# Substitutions in an antibody Fv against a Capnocytophaga protein

The target is the large polyvalent protein associated domain-containing protein from Capnocytophaga.

Target sequence, possibly a single domain: MYTYIPTTERAKNIRQELKQLGYNNKKVSVRCDRGSINVILKFIPNTEQVKEVKKVAEKFEKIHYDEATGEILSGGNTFVFVEYPRNEEELKRQSRYIY

Starting Fv, numbered sequentially along each chain: VH: EVQLVQSGAEVKKPGDSLKISCKGSGYNFTDYFIGWVRQKPGKGLEWMGIIYTEKSLRRYSPSSLGQVSISVDKSISTAYLQWSSLKASDTAMYYCARQRGGLFSPPGHGTFDYWGQGTLVTVSS VL: QSVLTQPPSVSAAPGQKVTISCSGSNSDDGNITRSWYQQLPETAPKLLIYEDDLRASGIPDRFSGSKSGTSATLGITGLQTGDEADYYCGTSDDSLGFQVFGTGTKVTVL

A model of the two together, with the target as the first chain:
């Protein structure tokens, strides 16, 4: 049984927990788009930083799927993506996405 | 070097089963989704479906749903496309391609940046 | 099923410019971008343009992309015989990577 929590509430919770770990709004942007939550790192992270952010963010993901087939079912899905630049070129291009 | 290497060409008869493969190397396999694209003789590209490699969750195009199965074996960085009963209309070139998830990561959402070499499947009576 | 419409063929002499349109029925809200793929004869497609106007690694600046509303355009200047190929536009309908490919355009160098 899944407890419904609005996507905006989930995003707020992610933002608060990341802030407690030292990832403030200058370092991370958390955005909602059509049932997805995009956690965007504004710097080039190391492996441990990616793992730490993913561990927080993925707690709020909710994907309905057929357990026998693995097929994603329509309706009620909240996907969580952790996105980050891998090099300076990608970091410079990130401004197209983050205002 | 990023590579997607597909299994070899297949010649089959209607009713046969078939499983073709796509092995990724040169990158962290579970960081990307794998999509399957078919191209019938003389025709354009047609998206068939995609698999979230990390979670082994999949989504199909309307024309592919119920017709094929997409799966993954993460331990060997390999995705699969499988038919239980081939039809002559399944004759096509089949490509796998990788895609980054999310809307805000370069090279951007929904883009296939690397492609396998293709697997030609011929189904004839 | 959504369709991205492209002209079936375009042609021009070496050194000239061709443009290829890609028209869709989907609303464009800035989260849906166009990509372009080149398929040389008997080869797999190759990414040329992503995010409407950014060139993939190793793609010469003779290839350019643009988008206005629901229509995208690929431009090829300084046309060369090696540019003879099929060209496809593509787009995603959501963040899960549901894909739509255009109908394809054959470029012929005269």
């Amino acid at each position: 049984m899944y407890t419904y929590i609005p996507t905006t509430e989930r995003a707020k919770n992610i933002r608060q927990e990341l802030k407690q770990l030292g990832y403030n709004n200058k370092k991370v942007s958390v955005r909602c788009d059509r049932g997805s939550i995009n956690v965007i790192l504004k710097f080039i992270p190391n492996t441990e930083q990616v793992k730490e952010v993913k561990k927080v963010a993925e707690k709020f993901e909710k994907i309905h799927y057929d357990e026998a087939t693995g097929e994603i079912l329509s309706g009620g899905n909240t996907f969580v993506f952790v996105e980050y630049p891998r090099n300076e070129e990608e970091l410079k291009r990130q401004s197209r996405y983050i205002y | 070097e990023v590579q997607l290497v597909q299994s070899g060409a297949e010649v089959k008869k209607p009713g046969d089963s078939l499983k073709i493969s796509c092995k990724g190397s040169g990158y962290n396999f579970t960081d990307y989704f794998i999509g399957w694209v078919r191209q019938k003789p003389g025709k354009g590209l047609e998206w068939m479906g995609i698999i979230y490699t990390e979670k082994s969750l999949r989504r199909y195009s309307p024309s592919s749903l119920g017709q094929v199965s997409i799966s993954v074996d993460k331990s060997i960085s390999t995705a699969y496309l499988q038919w239980s009963s081939l039809k002559a209309s399944d004759t096509a070139m089949y490509y796998c391609a990788r895609q980054r998830g999310g809307l805000f990561s370069p090279p951007g959402h929904g883009t296939f940046d690397y492609w396998g070499q293709g697997t030609l499947v011929t189904v004839s009576s | 099923q959504s369709v991205l419409t492209q002209p079936p063929s375009v042609s021009a002499a070496p050194g000239q410019k061709v443009t290829i349109s890609c028209s869709g029925s989907n609303s464009d809200d800035g989260n849906i971008t166009r990509s372009w793929y080149q398929q040389l004869p008997e080869t797999a497609p190759k990414l040329l343009i992503y995010e409407d106007d950014l060139r993939a690694s190793g793609i010469p600046d003779r290839f350019s992309g643009s988008k206005s509303g629901t229509s995208a355009t690929l431009g090829i200047t300084g046309l060369q015989t090696g540019d003879e190929a099929d060209y496809y536009c593509g787009t995603s309908d959501d963040s899960l990577g549901f894909q739509v490919f255009g109908t394809g355009t054959k470029v012929t160098v005269l």

All structures and binding effects here are computed predictions, not measurements.

## VH Y32->N, VH R100->L and VL S95->E

VH Y32 (CDR-H1), VH R100 (CDR-H3) and VL S95 (CDR-L3) graze target R86, Y84 and S36, respectively. Do these substitutions leave binding intact?

Result: No, they are predicted to impair it. Both VH contacts fade and the pose shifts, with VL E95 skimming the target around R34 and F79. No single cause stands out, and the starting design remains the current lead.

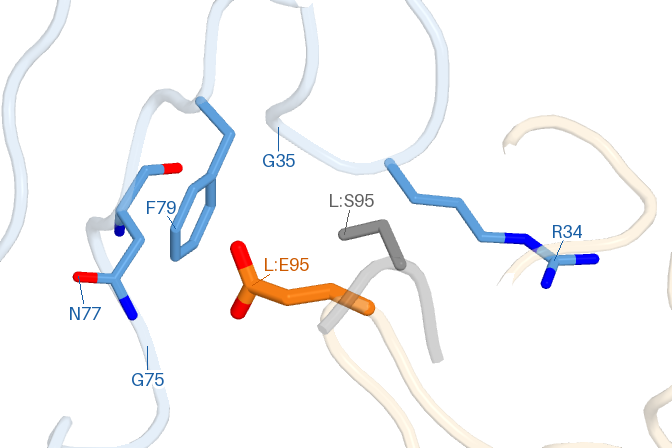
VL S95->E near target R34, N77 and F79, with the old side chain gray, the new one orange and target residues blue. The close-ups each come from a single predicted structure, whose polar contacts are dashed; some don't hold up in repeat predictions, and the text doesn't count them.

## VH G101->Y

VH G101, in CDR-H3, only brushes target F81. Is tyrosine an upgrade?

Result: Yes, a predicted upgrade, and this design becomes the current lead. VH Y101 packs against target F81, probably giving that aromatic ring a partner where glycine has no side chain to offer.

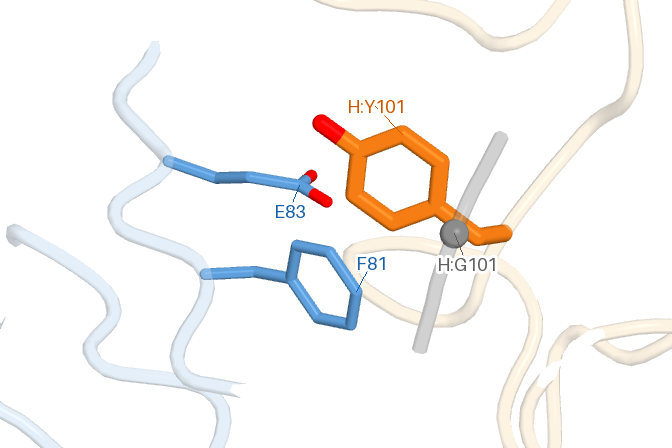
VH G101->Y beside target F81 and E83.

## VH Y52->E, VH S56->G and VH S105->R

In CDR-H2, VH Y52 rests on target I63 and F81, and VH S56 grazes target G70. VH S105 (CDR-H3) has no steady partner. How does this combination look for binding?

Result: Very poor; predicted binding deteriorates sharply. In a shifted pose, VH R105 hydrogen-bonds to target E83 and Y97, but VH E52 loses contact and VH F33 leaves target F81. Putting a charge in place of a ring on a hydrophobic patch may be the main cost.

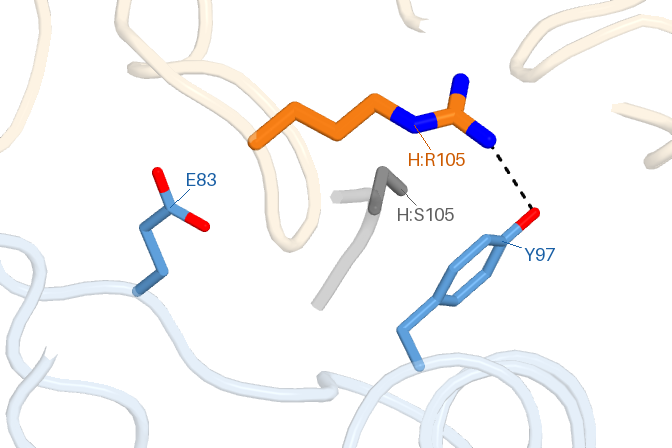
VH S105->R with target E83 and Y97.

## VH Y52->H, VH Y101->D and VH L103->Y

VH Y52 lies against target I63 and F81, VH Y101 also covers F81, and VH L103 (CDR-H3) skims target N38 and E83. What would you expect from replacing all three?

Result: Expect weaker binding, likely. None of the new residues holds a steady contact, and VH F33 also slips off target F81. Uncovering that ring is a plausible cause.

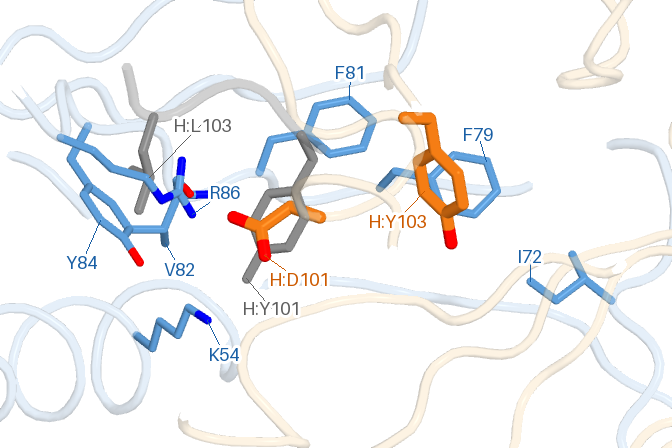
VH L103->Y and VH Y101->D amid target residues including F79, F81 and Y84.

## VL Y50->L

Framework residue VL Y50 has no steady target contact in the current lead. Does a leucine variant bind less or more avidly?

Result: Less avidly, by prediction. Leucine finds no partner either, and the contacts do not explain the decline.

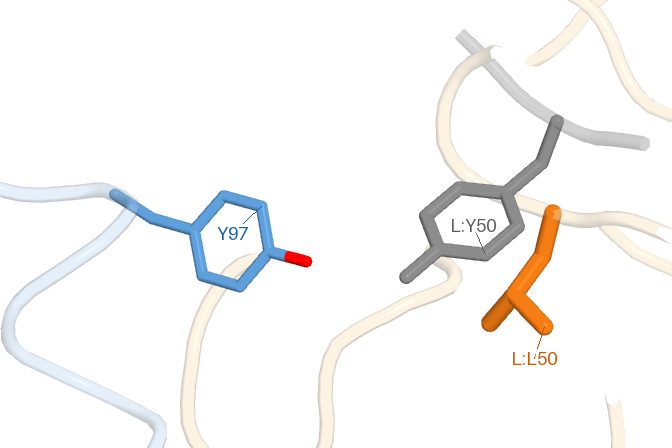
VL Y50->L with target Y97.

## VH R59->G

VH R59, in CDR-H2, leans on target I72. Does glycine leave binding intact?

Result: No, it severely impairs modelled binding. VH G59 no longer reaches target I72. Arginine's long aliphatic stem probably supplies useful packing, and glycine may also loosen the loop next to the backbone hydrogen bonds that VH R58 makes with the target.

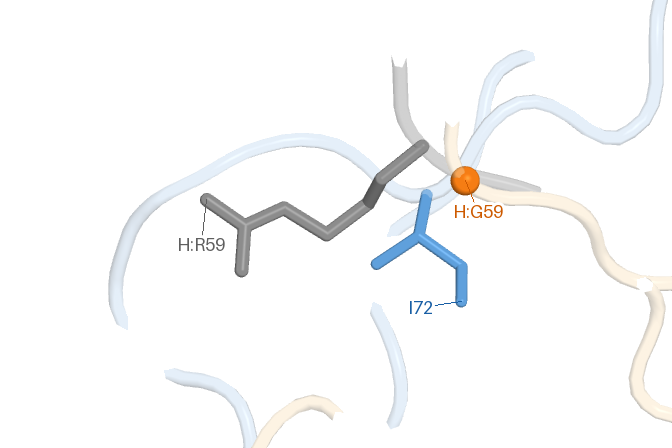
VH R59->G beside target I72.

## VH F104->L

VH F104, in CDR-H3, sits against target Y97. Is leucine an upgrade?

Result: No, more of a predicted sidegrade, so phenylalanine stays. VH L104 nestles among target I40, Y97 and I98, and its backbone hydrogen-bonds to target E83. A smaller hydrophobic side chain seems to serve about as well as a ring.

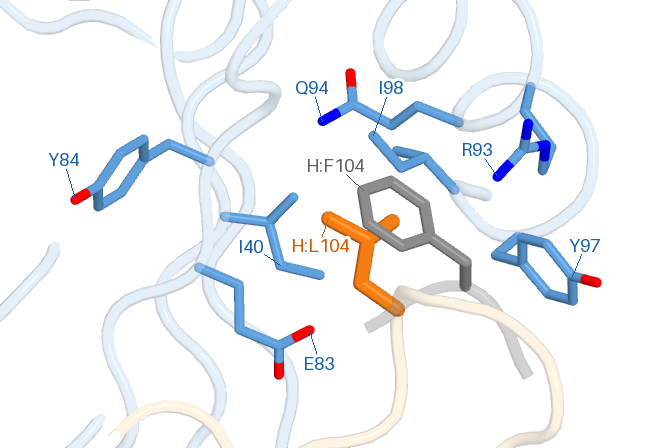
VH F104->L among target residues including I40, E83, Y97 and I98.

## VH N28->R, VH L103->E and VH P107->A

VH N28 (CDR-H1) and VH P107 (CDR-H3) lack steady partners, while VH L103 brushes target N38 and E83. How does this trio look for binding?

Result: Very poor; computed binding falls steeply. VH E103 forms a salt bridge with target R31 and a backbone hydrogen bond to target E83, and the other two remain unengaged. These contacts do not account for the drop, though losing proline might relax the loop.

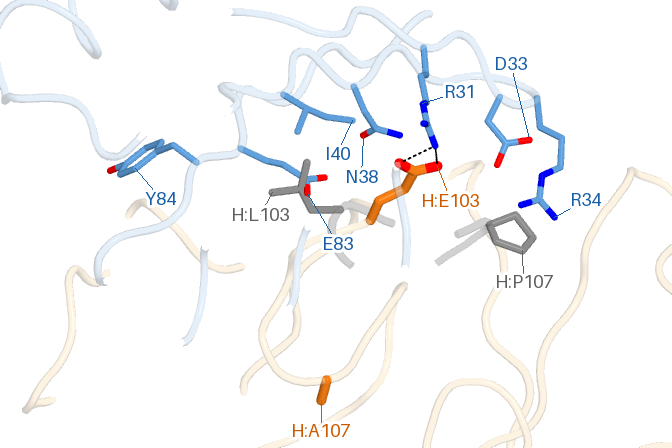
VH L103->E and VH P107->A near target R31, D33, N38 and E83.

## VH Y52->F

VH Y52 packs against target I63 and F81, and phenylalanine removes only its hydroxyl. What would you expect of this design?

Result: Expect weaker binding, probably. The ring now meets target I72 and F79 instead, and VL D29 comes close to the like-charged target D33. The hydroxyl may help seat the ring, since aromatic character alone appears insufficient.

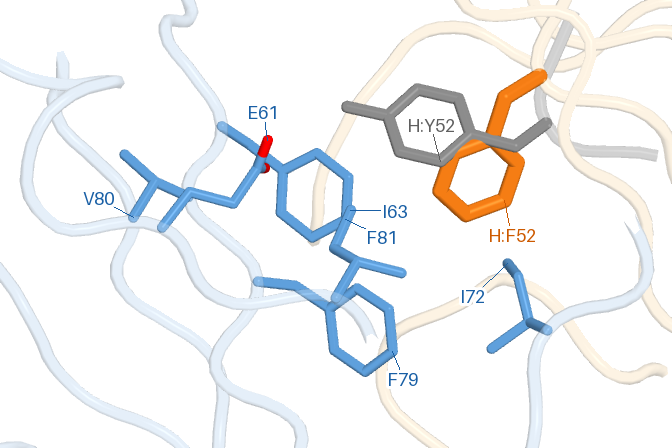
VH Y52->F with target I63, I72, F79 and F81.

## VH R58->Y, VL Y50->D and VL S95->G

VH R58 (CDR-H2) rests on target G70 and pairs backbone to backbone with target G70 and I72. VL Y50 has no steady partner, and VL S95 grazes target R34 and S36. Does this variant bind less or more avidly than the current lead?

Result: More avidly, as modelled, and all three substitutions join the current lead. VH Y58 keeps the backbone bonds and adds packing with target T69, VL D50 forms a salt bridge with target R93, and VL G95 just brushes target R34. The extra packing and the charge pair probably help, but their shares cannot be separated.

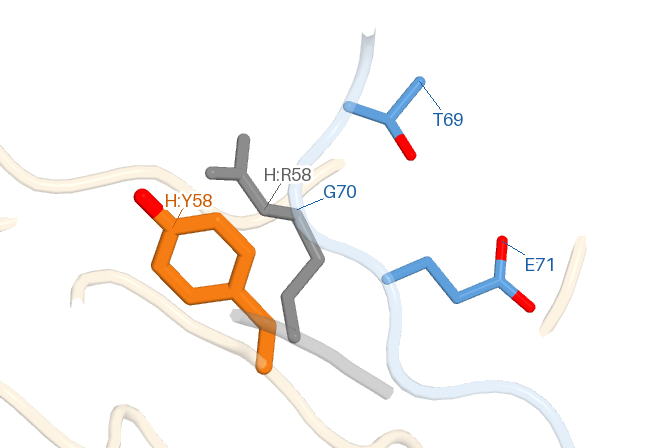
VH R58->Y beside target T69, G70 and E71.

## VL D94->E

VL D94, in CDR-L3, lightly touches target R34. Does the longer acid leave binding intact?

Result: No, it impairs predicted binding. VL E94 loses that touch, VH Y58 leaves target T69, and VL E51 loses its backbone hydrogen bond to target R96. Although other contacts form, the rearrangement seems unfavorable overall.

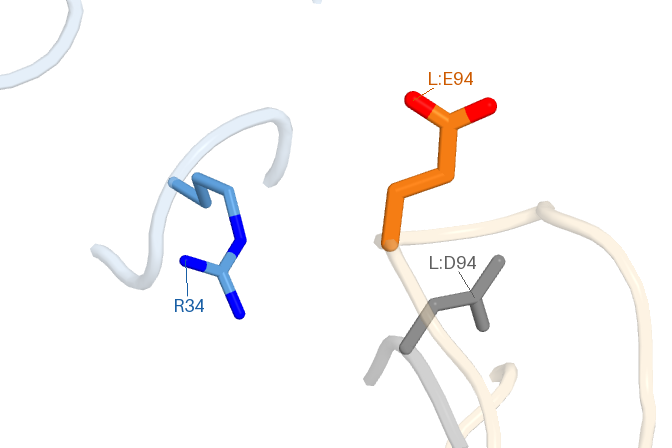
VL D94->E with target R34.

## VH G102->E, VH P107->W and VL D94->W

In CDR-H3, VH G102 skims target E83 and VH P107 now rests on target D33. VL D94 brushes target R34. Is this bulkier set an upgrade?

Result: No, a predicted downgrade. VH E102 meets target Y84, and VL W94 meets target D33 while VH W107 disengages. The salt bridges from VH D31 to target R86 and from VH E54 to target K54 break, which may outweigh the gains.

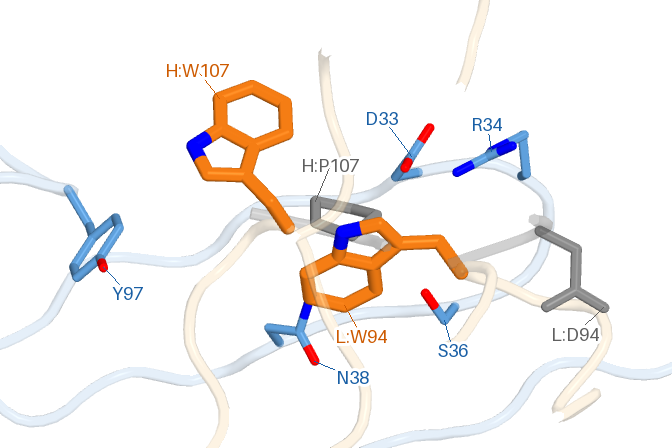
VH P107->W and VL D94->W near target D33, R34 and Y97.

## VH D31->Y, VH Y101->F and VH P107->S

VH D31 (CDR-H1) lies against target R86 in a salt bridge, VH Y101 covers target F81, and VH P107 meets target D33. How do these substitutions look for binding?

Result: Poor; modelled binding deteriorates. VH F101 still covers target F81, but VH Y31 merely grazes target Y84 and R86, and VH S107 scarcely reaches target D33. The lost salt bridge is a likely contributor.

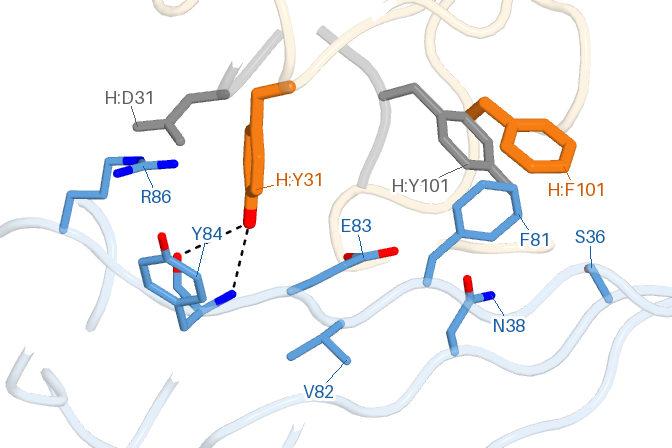
VH D31->Y and VH Y101->F with target F81, Y84 and R86.

## VH D31->I, VH E54->Q and VH G102->I

VH D31 and VH E54 (CDR-H2) form salt bridges with target R86 and K54, respectively, and VH G102 grazes target E83. What would you expect from replacing them together?

Result: Expect much weaker binding. The complex cannot be modelled reliably, so its contacts are unknown. Removing two charge pairs while adding bulk at a loop glycine could be responsible.

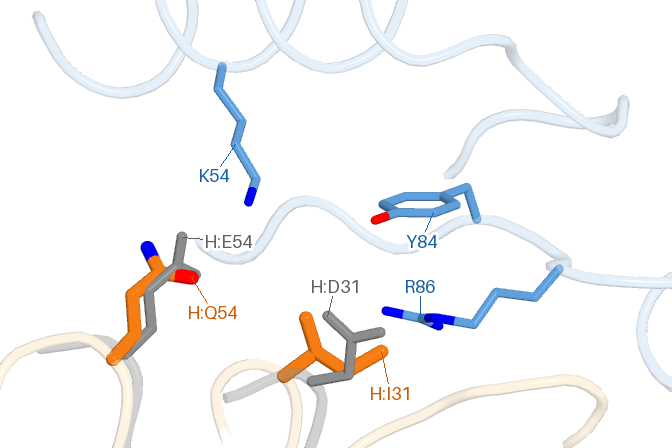
VH D31->I and VH E54->Q, laid onto the current lead's pose, with target K54, Y84 and R86.

## VH G108->Y

VH G108, in CDR-H3, makes no lasting target contact. Does a tyrosine variant bind less or more avidly?

Result: About equally avidly, by prediction, and glycine stays. The tyrosine also lacks a partner, suggesting that this position has room for bulk but gains little from it.

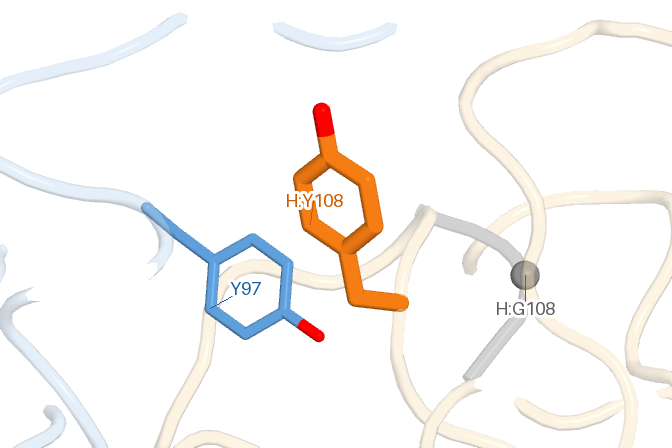
VH G108->Y with target Y97.

## VH R100->E, VH S105->T and VH P107->D

VH R100 sits near the like-charged target R93, VH S105 is unengaged, and VH P107 rests on target D33. Do these CDR-H3 substitutions leave binding intact?

Result: Yes, predicted binding is essentially untouched, and the current lead stands. VH E100 forms a salt bridge with target R93 and VH T105 packs against target Y97. VH D107 only grazes target D33 and R34, so lost packing and neighboring acids may offset those gains.

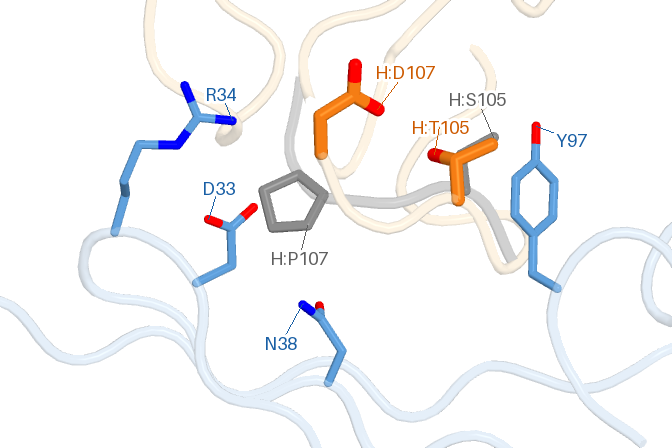
VH P107->D and VH S105->T near target D33, R34 and Y97.

## VH E54->V, VH L103->M and VL D50->Q

VH E54 and VL D50 form salt bridges with target K54 and R93, respectively, and the VH L103 backbone hydrogen-bonds to target E83. Is this less acidic design an upgrade?

Result: No, a computed downgrade. Both salt bridges vanish and VH M103 only brushes target E83. The pose shifts, and VH D31 also parts from target R86. Lost charge pairing is the likeliest explanation.

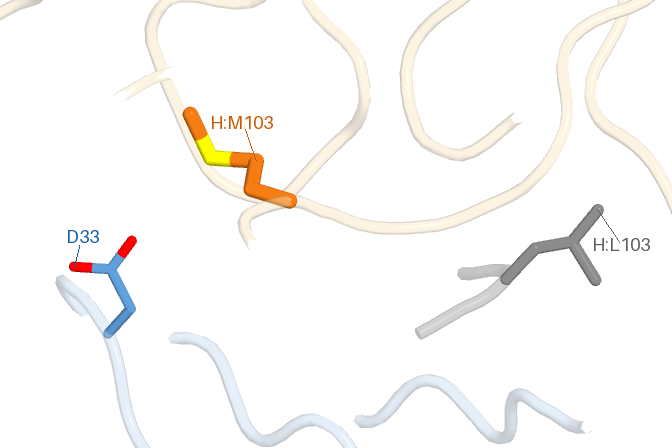
VH L103->M with target D33.

## VH D31->E

VH D31 packs against target R86 and pairs with its charge. How does glutamate look for binding?

Result: Unremarkable, with predicted binding about unchanged, so aspartate stays. VH E31 keeps the salt bridge and adds packing and a hydrogen bond with target Y84. Charge appears to matter more here than reach.

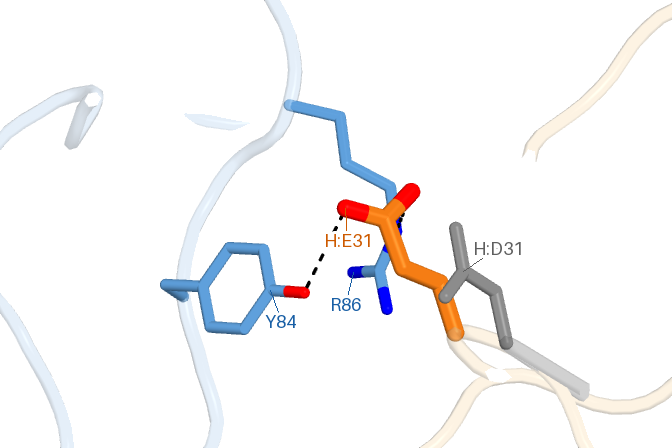
VH D31->E beside target Y84 and R86.

## Which design is best overall?

The best design carries VH G101->Y, VH R58->Y, VL Y50->D and VL S95->G. It is predicted to bind far better than the starting Fv, with moderate confidence in the modelled interface.

Final sequence: VH: EVQLVQSGAEVKKPGDSLKISCKGSGYNFTDYFIGWVRQKPGKGLEWMGIIYTEKSLYRYSPSSLGQVSISVDKSISTAYLQWSSLKASDTAMYYCARQRYGLFSPPGHGTFDYWGQGTLVTVSS VL: QSVLTQPPSVSAAPGQKVTISCSGSNSDDGNITRSWYQQLPETAPKLLIDEDDLRASGIPDRFSGSKSGTSATLGITGLQTGDEADYYCGTSDDGLGFQVFGTGTKVTVL

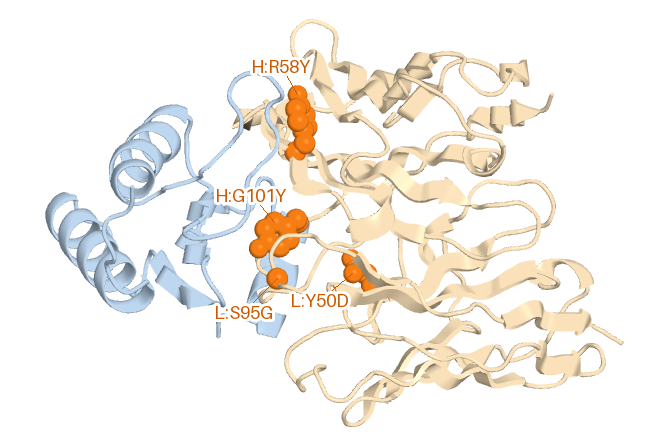
The whole final complex, with the target pale blue, the binder pale orange and side chains that differ from the start as orange spheres.

## What does this target want from a binder?

The predictions favor aromatic and hydrophobic cover for target I63, I72, F79 and F81, supplied by VH F33, Y52, L57 and Y101 and by VL L96. Single substitutions support tyrosine over glycine at VH 101, tyrosine over phenylalanine at VH 52, and arginine over glycine at VH 59. Next door, VH 58 pairs with the backbone of target G70 and I72, and tyrosine there also reaches target T69.

They also favor complementary charges: VH D31 with target R86, VH E54 with target K54, VH K55 with target E61, and VL D50, E51 and D53 with target R93 and R96. This evidence is less direct, coming from modelled contacts and combined substitutions. Either acid serves at VH 31, and either phenylalanine or leucine at VH 104.

The predictions disfavor uncovering target F81, removing the VH R59 side chain, neutralizing the paired acids and lengthening VL D94. A new contact alone is a poor guide, since several designs gain one and are still predicted to bind less well.